Researcher: The target is a predicted Fe-Mo cluster-binding protein of the NifX family, from Pseudomonadota: MKVGSLKIGVSSQNFRTVTGHAGKGRRFMVYETYDGSEIQELERLDLPKEMALHEWNGQGEHPLFELDYLITGGCGEGFVRKMGSRGVMVRATAETDPVTAVKALLSNTLPPAAPHEHDHEHHDGHDHH

The starting antibody Fv, with heavy (HC) and light (LC) chains each numbered sequentially, is: VH: QVQLQESGPGLVKPSETLSLTCTVSGFSHAIDAVHWVRQAPGKGLEWLGVINDSDRSHYNTPFTSRLTISVDTSKNQFSLKLSSVTAADTAVYYCARLELVVLLHWGQGTLVTVSS VL: EIVLTQSPDFQSVTPKEKVTITCRASQSVVKELHWYQQKPDQSPKLLIKHANKLQSGIPSRFSGSGSGTDFTLTINSLEAEDAATYYCQQNQQHPETFGQGTKLEIK

This is the structural model for those sequences.
Amino acid sequence: MKVGSLKIGVSSQNFRTVTGHAGKGRRFMVYETYDGSEIQELERLDLPKEMALHEWNGQGEHPLFELDYLITGGCGEGFVRKMGSRGVMVRATAETDPVTAVKALLSNTLPPAAPHEHDHEHHDGHDHH
Amino acid sequence: QVQLQESGPGLVKPSETLSLTCTVSGFSHAIDAVHWVRQAPGKGLEWLGVINDSDRSHYNTPFTSRLTISVDTSKNQFSLKLSSVTAADTAVYYCARLELVVLLHWGQGTLVTVSS
Amino acid sequence: EIVLTQSPDFQSVTPKEKVTITCRASQSVVKELHWYQQKPDQSPKLLIKHANKLQSGIPSRFSGSGSGTDFTLTINSLEAEDAATYYCQQNQQHPETFGQGTKLEIK
């Protein structure tokens, strides 16, 4: 990480919108800014299947760990903890436009991720782990 | 270079609405968001909320029913209204702006006293 | 809500001493922990950002360390002008919160 710059990843499986399931995802848009006034898109990440963090063997370096922030439509707490242990701040959001999401991150005004009811189908994954 | 200035009446009667304006100048680009923070005399800093230039806001939980933060982007002016005030709302009110996600630029603050 | 607990609340210090102030978060904020100095009748001033990055224009006697839940602000050789109240602040999640403050006074 360069002094005075931020690298911001956006979970985006279609390279158009912010998508969820960051731990299983392989595709990320990457942005860099030095002062927040200009946001430059860098080379996108299109990771091999074995490099999705859910599948990753945990050995060596990983491209996601070079980010300062990761914006996603959603992810599990294990993903947040793993990224945080490597110094990457994860933000979940309902915002669907990547550049809008990056700008809102920089002002700390990202809308929260779409809520799920606590006992909804999404949570039945507690038995599938 | 970025300057923020709070303004508004220094005295507000109980049960009325406290109204403040934050005017921002000296910026290199359009202002993207303003945070509001207050400090009761002799007490610590309390975050009130934030609004961005697209009128998206977040409020601290105790204030969600009484606080309105708004923006007029054509004037680079941000406003705060706190309704139904009591003596507990007596504080210095600050507006502040982020740079690279951190509160870097603070106004000088304005004291608002709630008293009969 | 993430509660930040500072220690100590108050300390009387002598110039040239090393001073350490701690901030503990009720849950991980990773590196989203920032330190501010506030002198009487002044606005807060950013000292340290992202746990350990010294803000431009701040004397090098100030430093920060930590990640996750435990953070430290250190003043290596206190100057008389450092008498102030110090706050930690997190912006990992809303609502953003401040520690209760640590007041340093000169003996």

Modeller: All structures and binding outcomes here are computed from modelled interfaces rather than measured.

Researcher: Is tyrosine in place of LC Asn91 a gain, a loss or neutral for binding?

Modeller: A predicted loss. The asparagine's backbone hydrogen-bonds to target Arg91 and Asn108. Tyrosine keeps the first bond and adds one to target Tyr69, but drops the second. HC Val101 also loses its backbone bond to target Leu106, suggesting that the ring disturbs its neighbours.

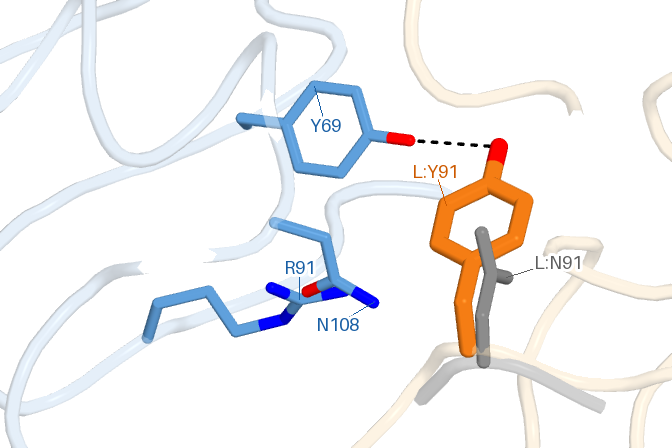
Tyrosine (orange) in place of LC Asn91 (gray), with target Tyr69, Arg91 and Asn108 in blue. The close-ups each come from a single predicted structure, whose polar contacts are dashed; only those that persist from model to model count as bonds in the text.

Researcher: Would tyrosine in place of HC Val101, with leucine in place of LC Lys31, be a step backward?

Modeller: Yes, predicted binding worsens greatly. The valine rests against target Tyr69 and Leu106 and bonds to the latter's backbone, while the lysine grazes target Met89. Neither replacement can be placed reliably, so contacts cannot explain the loss.

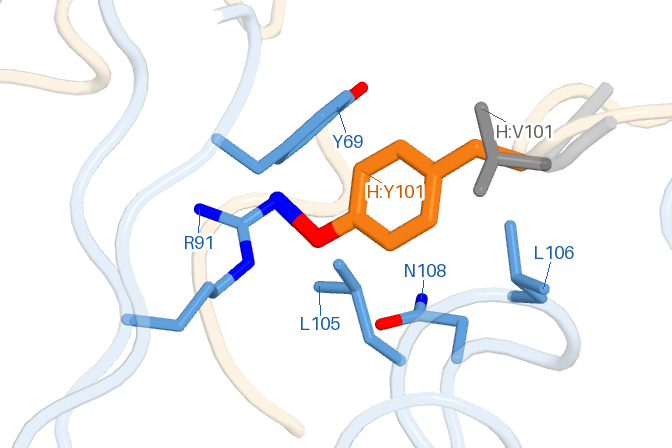
Tyrosine in place of HC Val101, with target Tyr69, Leu105 and Leu106.

Researcher: Do tryptophan in place of HC Leu98 and isoleucine in place of HC Leu100 weaken or strengthen the grip?

Modeller: They weaken the predicted grip. Tryptophan keeps the contact with target Ser107 and adds Asn108. Isoleucine still meets target Leu6 and Asp35 but loses Tyr34. That loss may matter, though either mutation could be responsible.

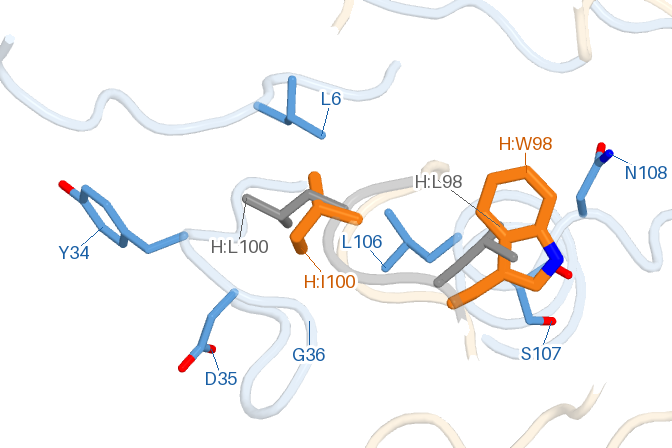
Tryptophan in place of HC Leu98 and isoleucine in place of HC Leu100, with target Leu6, Tyr34, Asp35, Ser107 and Asn108.

Researcher: Suppose valine stands in place of HC Arg56. Is this a poorer binder?

Modeller: No, it is predicted to be a better one, and becomes the template. Arginine forms a salt bridge with target Glu95 and lies against Pro111. Valine keeps only the proline contact, while HC Leu98 gains target Asn108. A compact nonpolar group may suit the proline ring well enough to make the bridge dispensable.

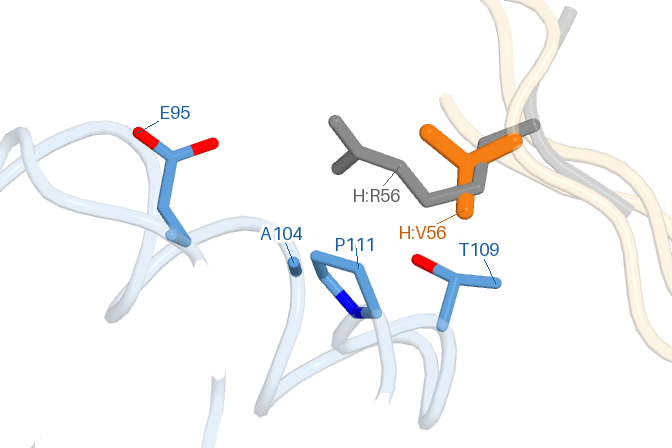
Valine in place of HC Arg56, with target Glu95 and Pro111.

Researcher: How would you label isoleucine in place of HC His58 plus phenylalanine in place of LC Glu32: gain, loss or neutral?

Modeller: A large predicted loss. Isoleucine stays against target Thr109 but lacks histidine's hydrogen bond to the Leu110 backbone. Phenylalanine retains glutamate's packing against target Tyr69 and Met89, without its hydrogen bond to Tyr69 or salt bridge to Arg91. HC Val56 also leaves target Pro111. The lost polar bonds probably matter, but neither mutation's share is clear.

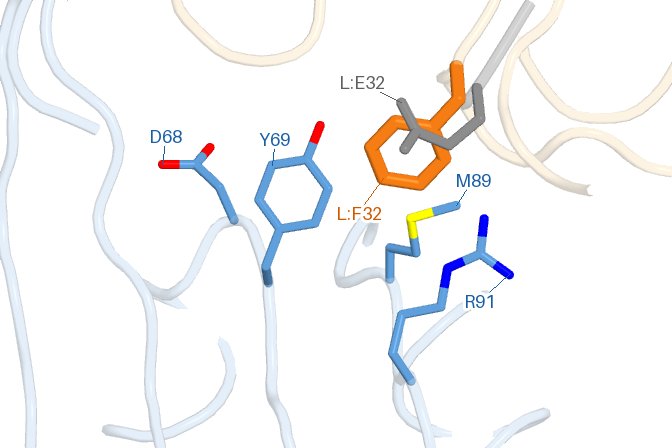
Phenylalanine in place of LC Glu32, with target Tyr69, Met89 and Arg91.

Researcher: Would isoleucine in place of LC Glu32, alone, be a step backward?

Modeller: Yes, computed binding worsens. Packing against target Tyr69 and Met89 survives, but both of glutamate's polar links disappear. LC His50 picks up a hydrogen bond to target Tyr69, apparently too little to replace the charge pairing with target Arg91.

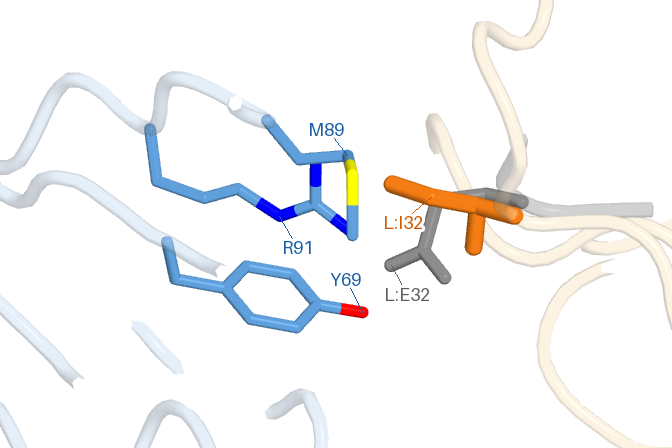
Isoleucine in place of LC Glu32, with target Tyr69, Met89 and Arg91.

Researcher: Does leucine in place of HC His29 loosen or tighten the grip?

Modeller: Neither, the predicted grip is essentially unchanged, so the template stays. Histidine only brushes target Ser37, whereas leucine settles against it. A small polar serine probably offers little hydrophobic surface to bury.

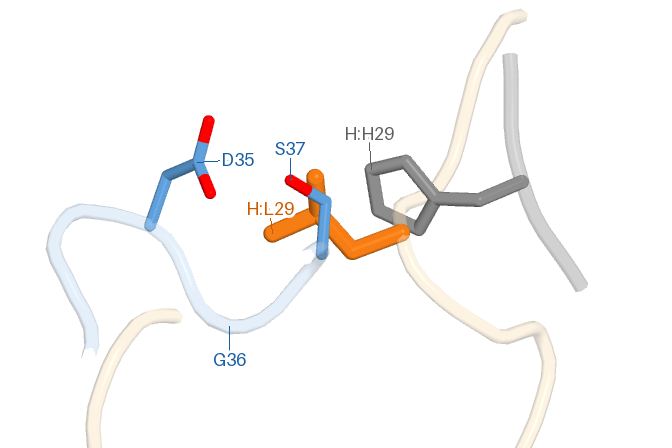
Leucine in place of HC His29, with target Asp35, Gly36 and Ser37.

Researcher: Suppose we have valine in place of HC Leu98 and tyrosine in place of LC Gln92. Is binding poorer?

Modeller: No, it is expected to be about as good as before, and neither mutation is kept. Valine holds target Ser107 but gives up Asn108, which HC Val101 now touches. In this template the glutamine merely skims target Met89, Val90 and Arg91; tyrosine leans on Met89 and bonds to that arginine through its own backbone. These changes may cancel out.

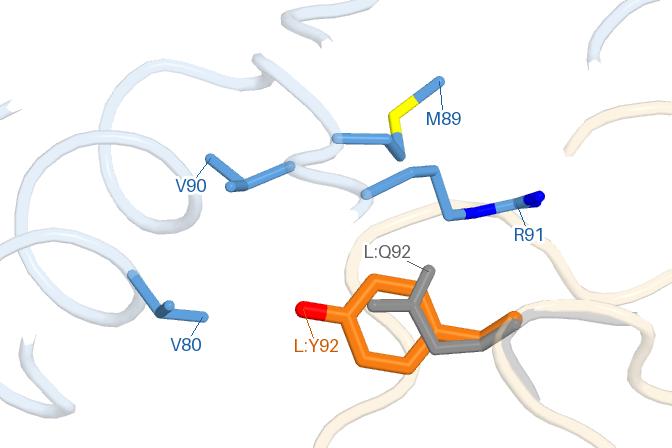
Tyrosine in place of LC Gln92, with target Met89, Val90 and Arg91.

Researcher: Gain, loss or neutral for methionine in place of LC Glu32?

Modeller: A large loss in modelled binding. Like isoleucine, methionine preserves the packing but forfeits the bonds to target Tyr69 and Arg91, with LC His50 bonding to the tyrosine instead. This again suggests that the negative charge matters, although the contacts do not explain why methionine fares worse.

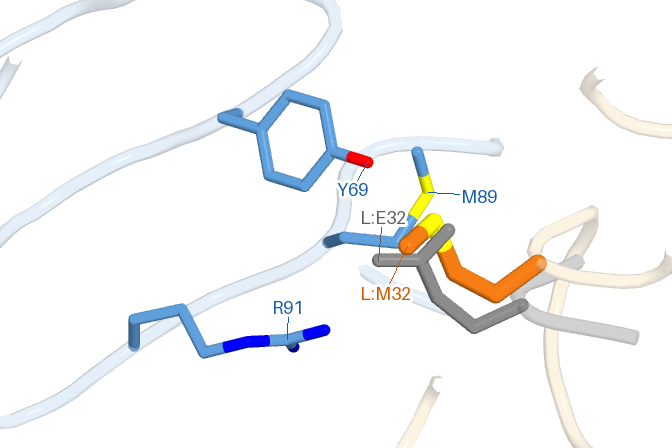
Methionine in place of LC Glu32, with target Tyr69, Met89 and Arg91.

Researcher: Would tyrosine in place of HC His58, with isoleucine in place of HC Glu99, set the binder back?

Modeller: No, this variant is a predicted step forward and becomes the template. Tyrosine still lies against target Thr109, with its hydrogen bond going to that residue's backbone instead of Leu110's. Isoleucine grazes target Asp35, whereas glutamate has no stable contact. HC Leu100 gains target Thr33, and LC His50 bonds to target Tyr69. Removing a negative charge near the aspartate may help, but neither mutation is isolated.

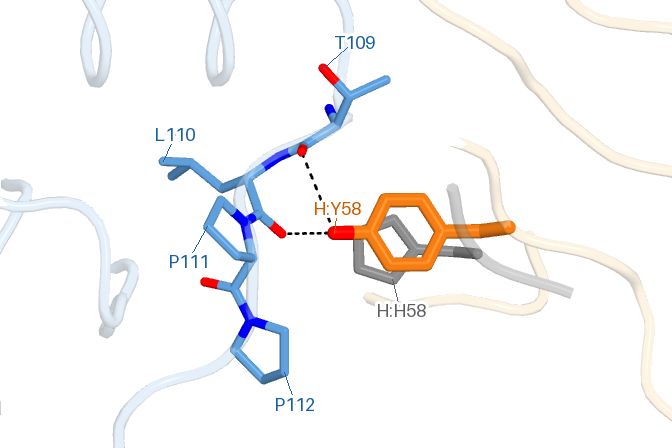
Tyrosine in place of HC His58, with target Thr109 and Leu110.

Researcher: Do phenylalanine in place of HC Tyr58 and isoleucine in place of HC Val101 weaken or strengthen the hold?

Modeller: Neither, the computed hold is much the same, and the template stands. Phenylalanine loses the hydrogen bond to target Thr109 but keeps that packing and adds Pro112. Isoleucine shifts its packing from target Leu106 to Leu105, retaining Tyr69 and the backbone bond to Leu106. Together, these conservative mutations appear tolerated.

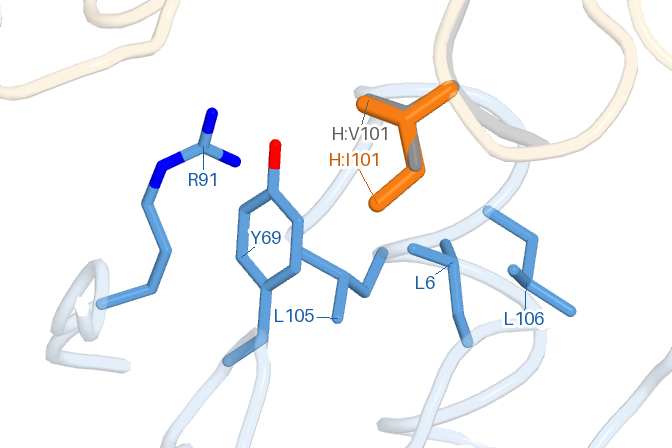
Isoleucine in place of HC Val101, with target Tyr69, Leu105 and Leu106.

Researcher: Suppose phenylalanine sits in place of HC Val101. Does the binder become poorer?

Modeller: Yes, a far poorer one in the predictions. The ring adds target Leu6 and Leu105 to valine's contacts, but the backbone bond to Leu106 disappears. So do the bonds from HC His35 to target Ser107 and LC His50 to target Tyr69, and HC Leu100's contact with target Thr33. The extra bulk seems to push the surrounding interface out of position.

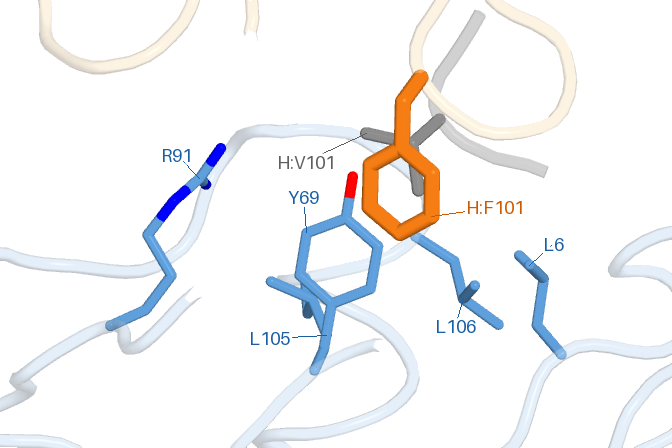
Phenylalanine in place of HC Val101, with target Leu6, Tyr69, Leu105 and Leu106.

Researcher: Does asparagine in place of LC Lys53 count as gain, loss or neutral?

Modeller: Neutral for predicted binding, so lysine stays. It brushes target Met1, while asparagine brushes Val3. Such glancing contacts probably contribute little.

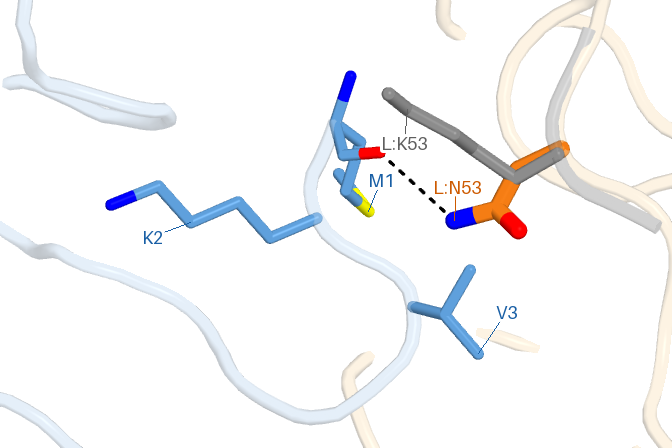
Asparagine in place of LC Lys53, with target Met1, Lys2 and Val3.

Researcher: Would histidine in place of HC Tyr58, with aspartate in place of LC Glu32, be a step backward?

Modeller: No, a predicted step forward, and both enter the template. Histidine trades the bond to target Thr109's backbone for its earlier one to Leu110. Aspartate keeps all of glutamate's contacts, including the salt bridge. HC Val56 regains target Pro111, while HC Leu100 loses target Thr33. The shorter acid may make the same bonds with less flexibility to lose, but the credit belongs to the pair.

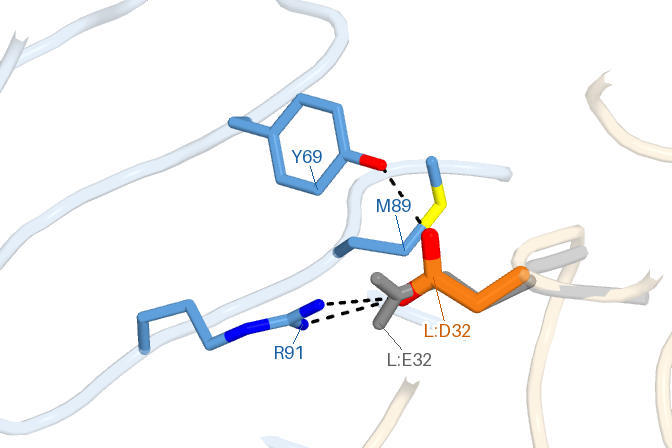
Aspartate in place of LC Glu32, with target Tyr69, Met89 and Arg91.

Researcher: Does histidine in place of LC Glu96 weaken or strengthen the grip?

Modeller: It weakens the modelled grip. Both residues hydrogen-bond to target Asn108, and histidine also presses against it. However, LC His94 loses its packing there and HC Val101 loses target Leu105, so the ring may crowd its neighbours.

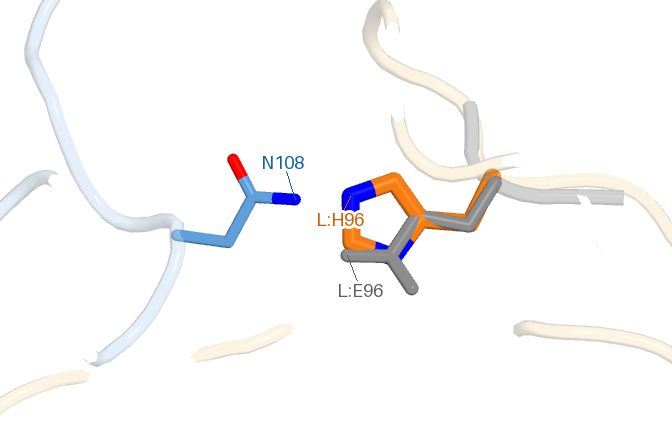
Histidine in place of LC Glu96, with target Asn108.

Researcher: Which design is best overall?

Modeller: The one with valine in place of HC Arg56, isoleucine in place of HC Glu99 and aspartate in place of LC Glu32. Its interface is confidently modelled, and it is predicted to bind far better than the start: VH: QVQLQESGPGLVKPSETLSLTCTVSGFSHAIDAVHWVRQAPGKGLEWLGVINDSDVSHYNTPFTSRLTISVDTSKNQFSLKLSSVTAADTAVYYCARLILVVLLHWGQGTLVTVSS VL: EIVLTQSPDFQSVTPKEKVTITCRASQSVVKDLHWYQQKPDQSPKLLIKHANKLQSGIPSRFSGSGSGTDFTLTINSLEAEDAATYYCQQNQQHPETFGQGTKLEIK

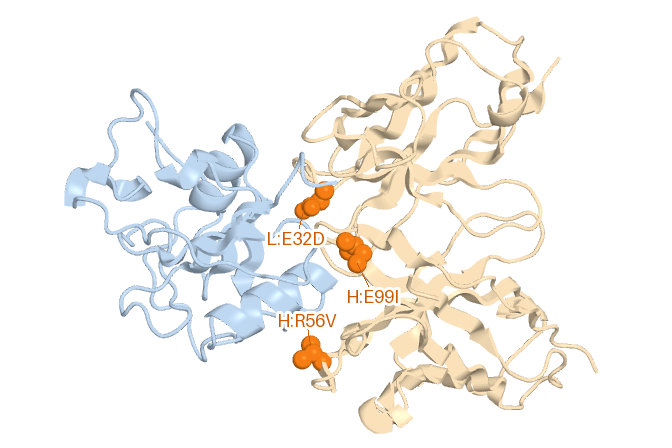
The final complex, with the target pale blue, the binder pale orange and side chains that differ from the start as orange spheres.

Researcher: What does this target want from a binder?

Modeller: The predictions favor an acid at LC position 32, aspartate in the best design, to engage target Arg91 and Tyr69. They favor a modest branched side chain at HC position 101 that preserves the backbone bond to target Leu106. Nearby, HC Leu100 covers target Leu6, Tyr34 and Asp35, and the best design has isoleucine at HC position 99.

Along target Ser107 to Leu110, the favored design places hydrogen-bonding residues: HC His35, Asn52 and His58, and LC Asn91, His94 and Glu96. Beside target Pro111, compact valine is preferred to arginine at HC position 56.

The predictions disfavor nonpolar residues at LC position 32, aromatics at HC position 101, tyrosine at LC position 91 and histidine at LC position 96. Extra contacts from a larger side chain tend not to pay when neighbouring bonds or packing are lost.